Reading a Nanobody Interface, One Mutation at a Time

The target is a DUF5615 domain-containing protein from Alphaproteobacteria. The binder is a nanobody, a single antibody domain that grips mainly through three loops, CDR1 to CDR3.

Target sequence: MKFIIDSQLPPALAVRLTAMGHASWHIGELAALDAPDAAICALAAQRGCAIISKDADFLRLTMSHGVPLLWLRVGNCSNASLLDIVCGRMAVVVATFEGGERIVELR
Starting binder sequence: QVQLVESGGGLVQAGGSLRLSCAASGFTVRDYTMAWYRQAPGKEREWVAAIPPGGGRTKYADSVKGRFTISRDNAKNTVYLQMNSLKPEDTAVYYCYVLRQTEYWGQGTQVTVSA

Residues are numbered sequentially along each chain as shown. Structures and outcomes alike are computed, not measured, and real binding may differ.

The site centers on a target helix running from Asp84 to Glu98. Its exposed face mixes greasy residues (Ala91, Val92, Ala95) with charged ones (Arg89, Glu98). Beside it lies a strand, Ile103 to Leu106, followed by Arg107. In the starting binder, Thr33 of CDR1 sits over the helix, as do Pro52 and Lys59 of CDR2. CDR3 reaches both helix and strand: Tyr97 and Leu99 meet Val92, while Glu103 forms a salt bridge with Arg89. Framework residues Tyr37, Trp47 and Trp105 add further helix contacts.

Each mutant below is compared with the incumbent, the best design so far.

1. If the binder carried T33E and K59R, would its predicted binding to the target get stronger? Binder Thr33 rests on target Val92 and hydrogen-bonds to Thr96; Lys59 rests on Ala95 and pairs with Glu98. Result: No, it is predicted to weaken sharply instead, and the incumbent stays. The model finds no dependable placement for either new side chain. Arg59 keeps the positive charge, so Glu33, which brings a negative charge near target Glu98, is the likelier problem, but the pair cannot be separated.

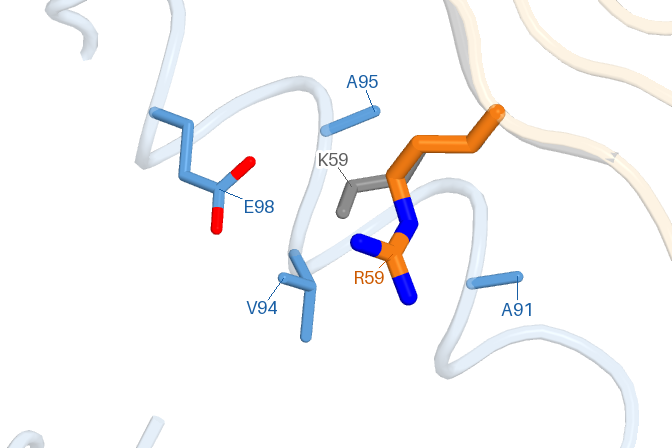
Close-up of K59R laid onto the earlier design's pose, old side chain gray, new one orange, with target residues Ala91, Val94, Ala95 and Glu98 in blue. These views use one predicted model apiece and draw its polar contacts as dashes; the description keeps to bonds found in a majority of the models.

2. Up, down, or flat: predicted binding after A50L and T102R? Ala50, in CDR2, only grazes target Val92 and Ala95, while Thr102, in CDR3, rests on Arg107. Result: Up, and this mutant becomes the incumbent. Leu50 now fills in against Ala91, Val92 and Ala95, whereas Arg102 makes only slight contact with Glu105. Leu99 also gains contact with Val93 and Thr96. A larger greasy side chain suits this greasy patch, though the two mutations arrived together.

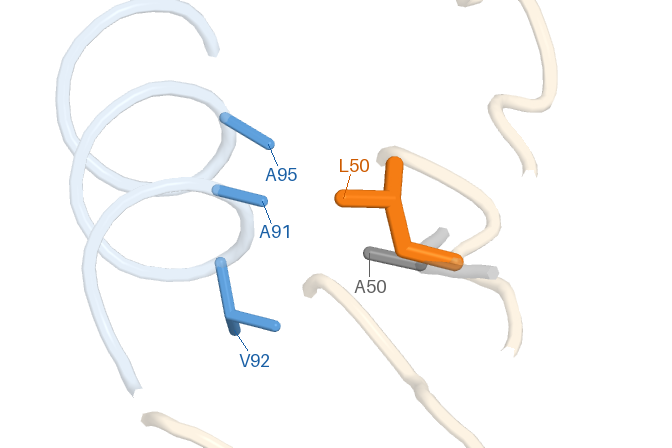
Close-up of A50L with target residues Ala91, Val92 and Ala95.

3. Does the binder bind the target better with Y97Q, by prediction? Tyr97, in CDR3, lies against target Arg89 and Val92. Result: No, about the same, so the incumbent stays. Gln97 keeps only a faint touch on Val92, and Tyr37 loses its hydrogen bond to the backbone of Gly88. Meanwhile binder Ala35 and Gln101 pick up contacts with Val92 and Ile103, which may offset the loss.

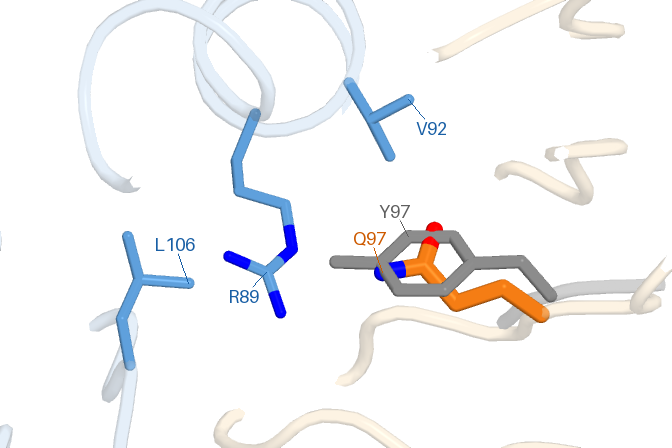
Close-up of Y97Q with target residues Arg89, Val92 and Leu106.

4. Tag the K59L plus R102V variant with one of: better, worse, tie. In the incumbent, Lys59 has only a loose contact with target Glu98, and Arg102 an equally loose one with Glu105. Result: Worse, by prediction, and the incumbent stays. Leu59 holds no steady contact, and Val102 still just grazes Glu105. Both mutations remove a positive charge facing an acidic target residue, which may be the cost; how it divides between them is unknown.

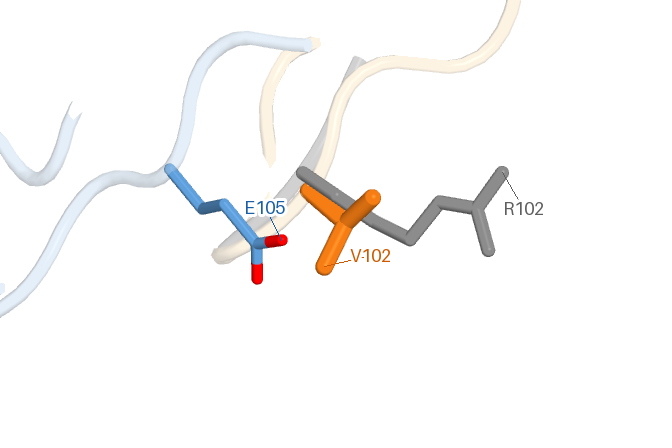
Close-up of R102V with target residue Glu105.

5. If the binder carried Y97L, would its predicted binding to the target get stronger? Tyr97 is again the residue against target Arg89 and Val92. Result: No, binding is predicted to stay about the same, and the incumbent stays. Leu97 keeps Val92 but gives up Arg89, while Ala35 gains contact with Val92. A greasy side chain can still serve Val92, which may be why little changes.

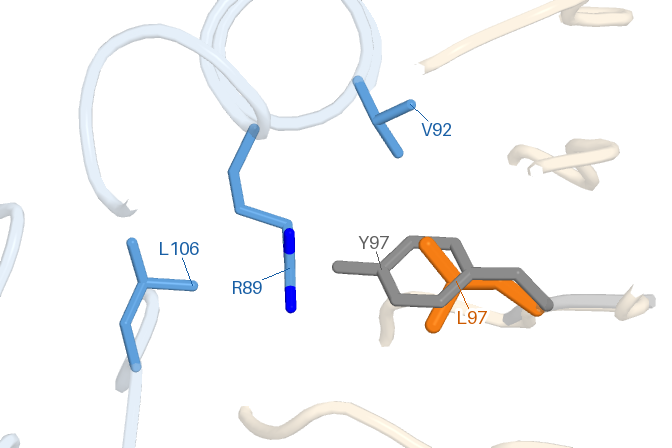
Close-up of Y97L with target residues Arg89, Val92 and Leu106.

6. Up, down, or flat: predicted binding after L50A? This undoes one of the incumbent's mutations, at a residue that covers target Ala91, Val92 and Ala95. Result: Down, and the incumbent stays. Ala50 merely grazes Val92. Thr33 regains its hydrogen bond to Thr96, and Pro52 and Lys59 return to Ala95, yet these do not make up the difference. With this mutation tested alone, the loss probably reflects the smaller greasy surface.

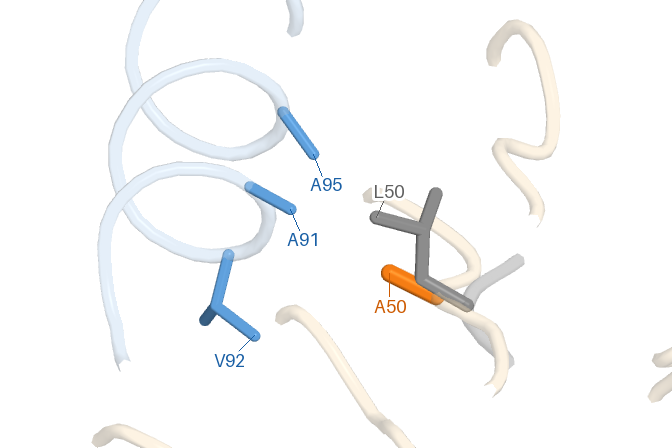
Close-up of L50A with target residues Ala91, Val92 and Ala95.

7. Does the binder bind the target better with A35R and L50I, by prediction? Ala35, in CDR1, has a slight contact with target Val92; Leu50 covers Ala91, Val92 and Ala95. Result: No, much worse, and the incumbent stays. Neither new side chain gets a reliable position. Isoleucine is as greasy as leucine, so the long, charged Arg35 beside a greasy patch is the likelier culprit, though the pair leaves this open.

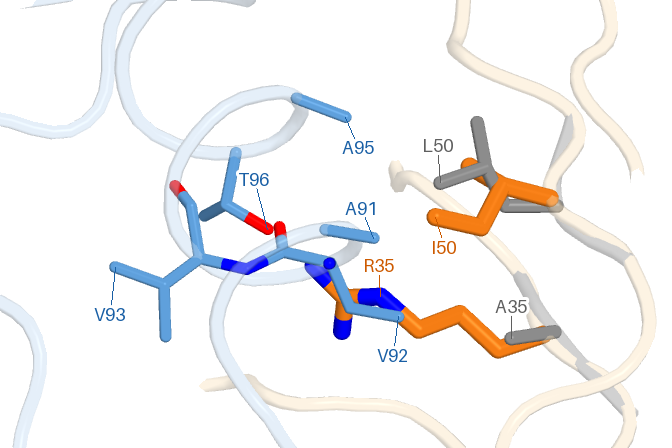
Close-up of L50I and A35R laid onto the earlier design's pose, with target residues Ala91, Val92, Val93, Ala95 and Thr96.

8. Tag the Y97D plus E103Q variant with one of: better, worse, tie. Tyr97 lies on target Arg89 and Val92, and Glu103 holds Arg89 in a salt bridge. Result: Worse, and by a wide predicted margin; the incumbent stays. Asp97 finds no lasting partner, Gln103 touches Arg89 without a salt bridge, and the whole binder shifts on the target. Neutral glutamine cannot replace the charge pairing, a plausible part of the loss.

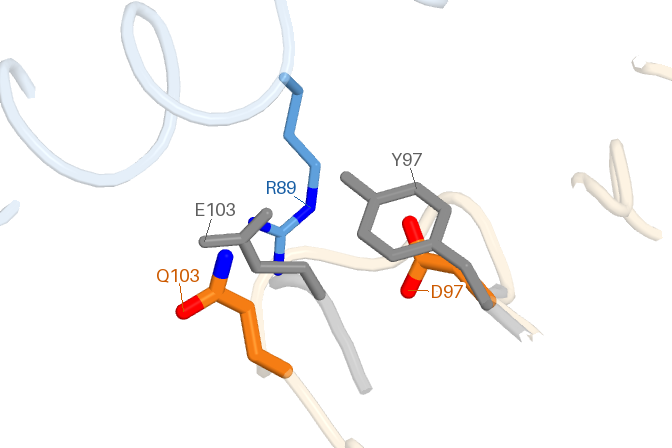
Close-up of E103Q and Y97D, with the old binder laid onto the new pose and target residue Arg89.

9. If the binder carried Y97M and L99W, would its predicted binding to the target get stronger? Tyr97 contacts target Arg89 and Val92; Leu99 sits among Val92, Val93, Thr96 and Val104, between helix and strand. Result: No, it is predicted to weaken severely instead, and the incumbent stays. The model cannot place either replacement with confidence. Tryptophan is much bulkier than leucine and may not fit this enclosed spot, but Met97 could share the blame.

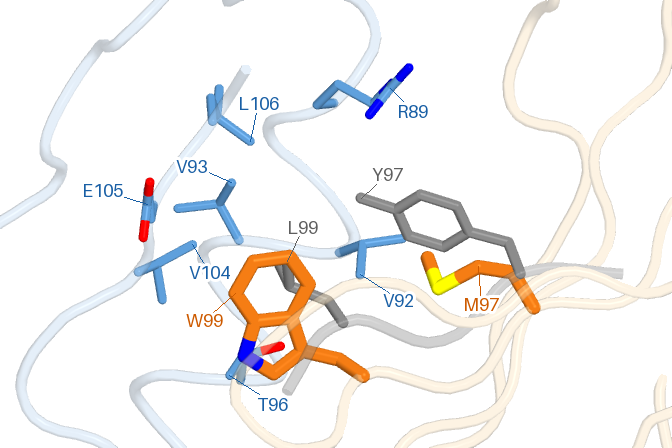
Close-up of L99W and Y97M with target residues Arg89, Val92, Val93, Thr96, Val104, Glu105 and Leu106.

10. Up, down, or flat: predicted binding after T33V and E103D? Thr33 rests on target Val92, and Glu103 pairs with Arg89. Result: Down, and steeply; the incumbent stays. On paper the contacts look richer: Val33 touches Val92 and Ala95, while Asp103 keeps the salt bridge, meets Leu106 and hydrogen-bonds to the backbone of Arg107. The contacts therefore do not explain the drop.

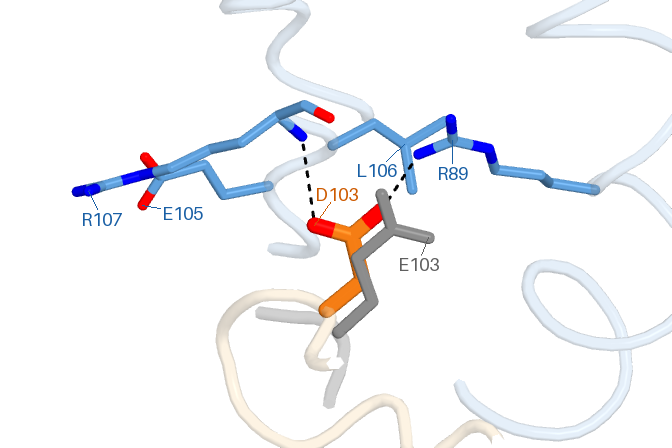
Close-up of E103D with target residues Arg89, Glu105, Leu106 and Arg107.

11. Does the binder bind the target better with L50K and Y97F, by prediction? Leu50 covers target Ala91, Val92 and Ala95, and Tyr97 lies on Arg89 and Val92. Result: No, far worse, and the incumbent stays. Both new side chains are left without a trustworthy position. Phe97 stays aromatic, so Lys50, which puts a charge against a greasy patch, is the likelier cause.

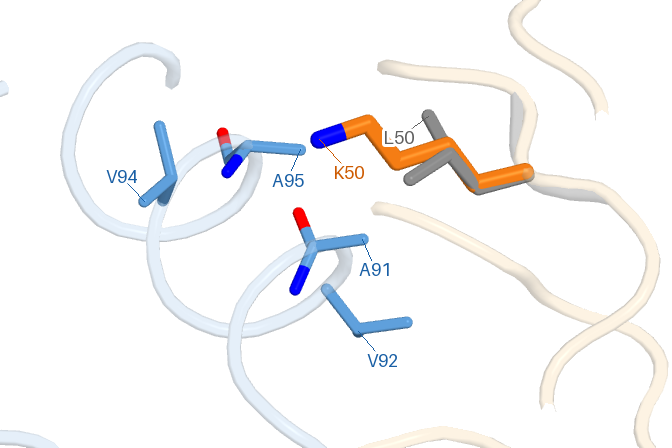
Close-up of L50K laid onto the earlier design's pose, with target residues Ala91, Val92, Val94 and Ala95.

12. Tag the T33R variant with one of: better, worse, tie. Thr33 is a small residue resting on target Val92. Result: Worse, by a large predicted margin, and the incumbent stays. Arg33 makes plenty of contacts of its own, reaching Ala95 and Thr96 with hydrogen bonds. However, Leu50 loses Val92, and Leu99 loses Val93 and Thr96. The big side chain probably disturbs its greasy neighbors.

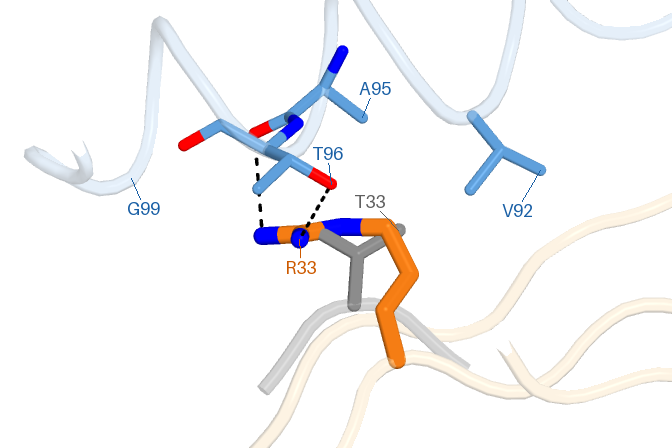
Close-up of T33R with target residues Val92, Ala95, Thr96 and Gly99.

13. If the binder carried L99K, would its predicted binding to the target get stronger? Leu99 nestles against target Val92, Val93, Thr96 and Val104. Result: No, it is predicted to weaken drastically instead, and the incumbent stays. Lys99 has no dependable placement. A charged side chain is a poor match for a pocket lined mostly by valines, and here the mutation stands alone.

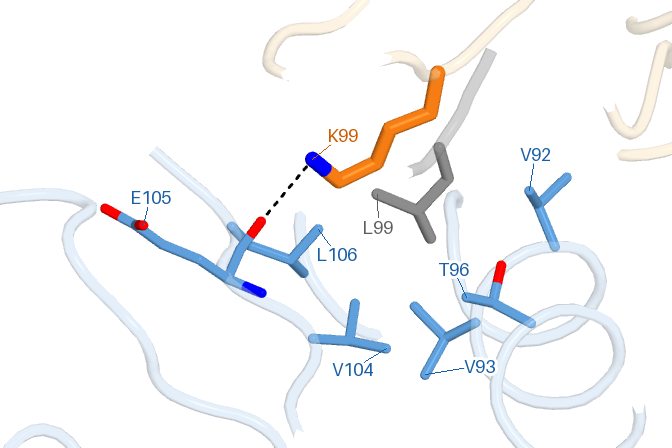
Close-up of L99K with target residues Val92, Val93, Thr96, Val104, Glu105 and Leu106.

14. Up, down, or flat: predicted binding after P52R? In the incumbent, Pro52, in CDR2, has no lasting contact with the target. Result: Up, and this mutant becomes the incumbent. Arg52 lies along Ala95 and forms a salt bridge with Glu98. An idle position now offers a positive charge to an acidic residue, the likely source of the gain.

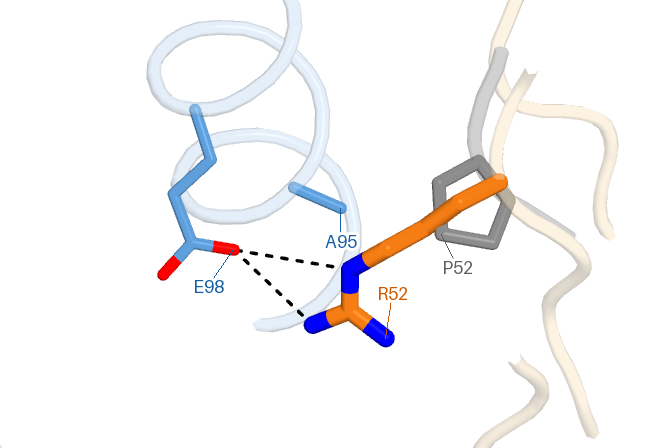
Close-up of P52R with target residues Ala95 and Glu98.

15. Does the binder bind the target better with R100M and Q101R, by prediction? Arg100, in CDR3, grazes target Thr96, Glu101 and Val104; neighboring Gln101 hydrogen-bonds to Glu105, backbone to backbone. Result: Yes, better, and this mutant becomes the incumbent. Met100 still makes only light contacts. Arg101 keeps the backbone bond, adds a salt bridge with Glu105 and lies against Ile103. The new charge pair is a likely contributor, though the two mutations are not separated.

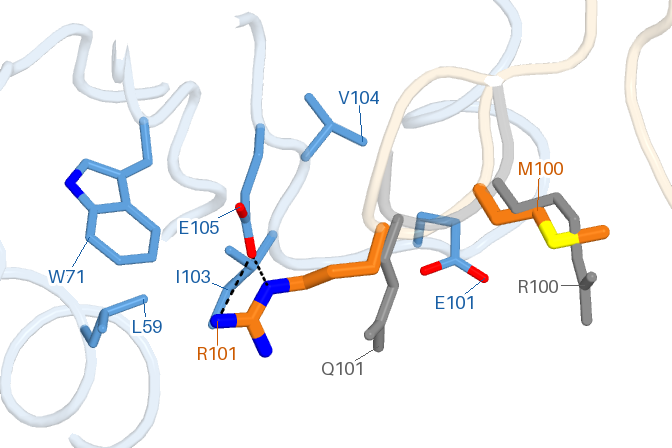
Close-up of Q101R and R100M with target residues Leu59, Trp71, Glu101, Ile103, Val104 and Glu105.

16. Tag the R101Y variant with one of: better, worse, tie. Arg101 now pairs with target Glu105 and rests on Ile103. Result: Worse, by prediction, and the incumbent stays. Tyr101 keeps the backbone bond and Ile103, and even adds Trp71, but the salt bridge is gone. Losing that charge pairing probably outweighs the added aromatic contact.

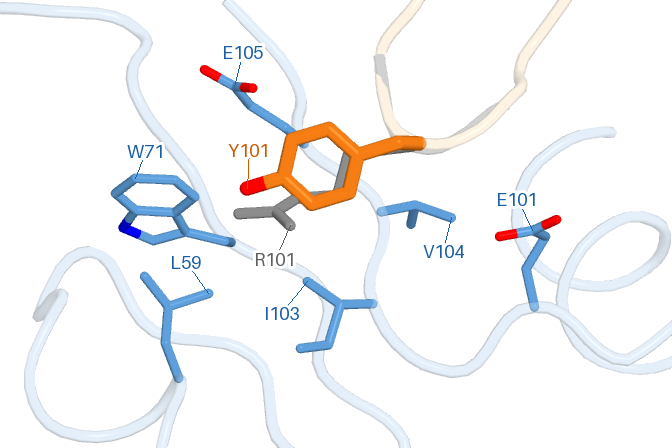
Close-up of R101Y with target residues Leu59, Trp71, Glu101, Ile103, Val104 and Glu105.

17. If the binder carried L50F and R101Y, would its predicted binding to the target get stronger? Leu50 covers target Ala91, Val92 and Ala95; Arg101 pairs with Glu105. Result: No, it is predicted to weaken greatly instead, and the incumbent stays. Phe50 loses Val92, and Tyr101 again lacks the salt bridge. R101Y alone costs less, so Phe50 probably adds harm, perhaps because it is too bulky here.

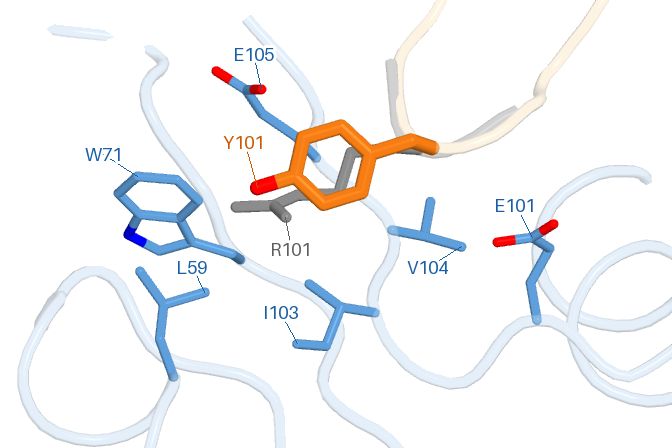
Close-up of R101Y with target residues Leu59, Trp71, Glu101, Ile103, Val104 and Glu105.

The best design is therefore the mutant from trial 15, carrying A50L, P52R, R100M, Q101R and T102R. It is predicted to bind far better than the starting binder.

Final binder sequence: QVQLVESGGGLVQAGGSLRLSCAASGFTVRDYTMAWYRQAPGKEREWVALIRPGGGRTKYADSVKGRFTISRDNAKNTVYLQMNSLKPEDTAVYYCYVLMRREYWGQGTQVTVSA

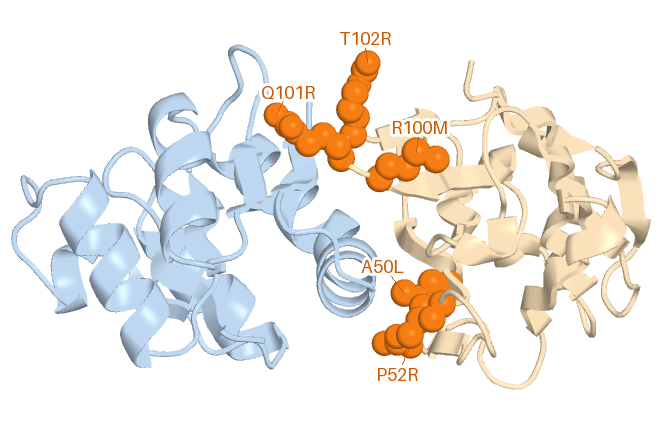
The whole final complex, target pale blue and binder pale orange, with the side chains that differ from the start as orange spheres.

What this target wants from a binder

The predictions favor a greasy center with charges placed around it. At binder position 50, leucine suits target Ala91, Val92 and Ala95; alanine alone is worse, and isoleucine, lysine and phenylalanine appear only in pairs that do worse. Position 99 also favors leucine, between helix and strand: lysine fails alone, and tryptophan fails alongside another mutation.

Around that center, arginine at 52 answers target Glu98, and arginine at 101 answers Glu105, where tyrosine is weaker. Glutamate at 103 pairs with Arg89; its replacements fare badly, but only in company. Position 33 favors the small, polar threonine: arginine alone is costly, and glutamate and valine fail in pairs.

Position 97 is more forgiving, since glutamine and leucine each match tyrosine. The separate effects of positions 59, 100 and 102 remain unresolved. What the predictions advise against is a charge pushed into the valine-rich center, or bulk that displaces leucines 50 and 99. More contacts do not guarantee a better prediction, as trials 10 and 12 show.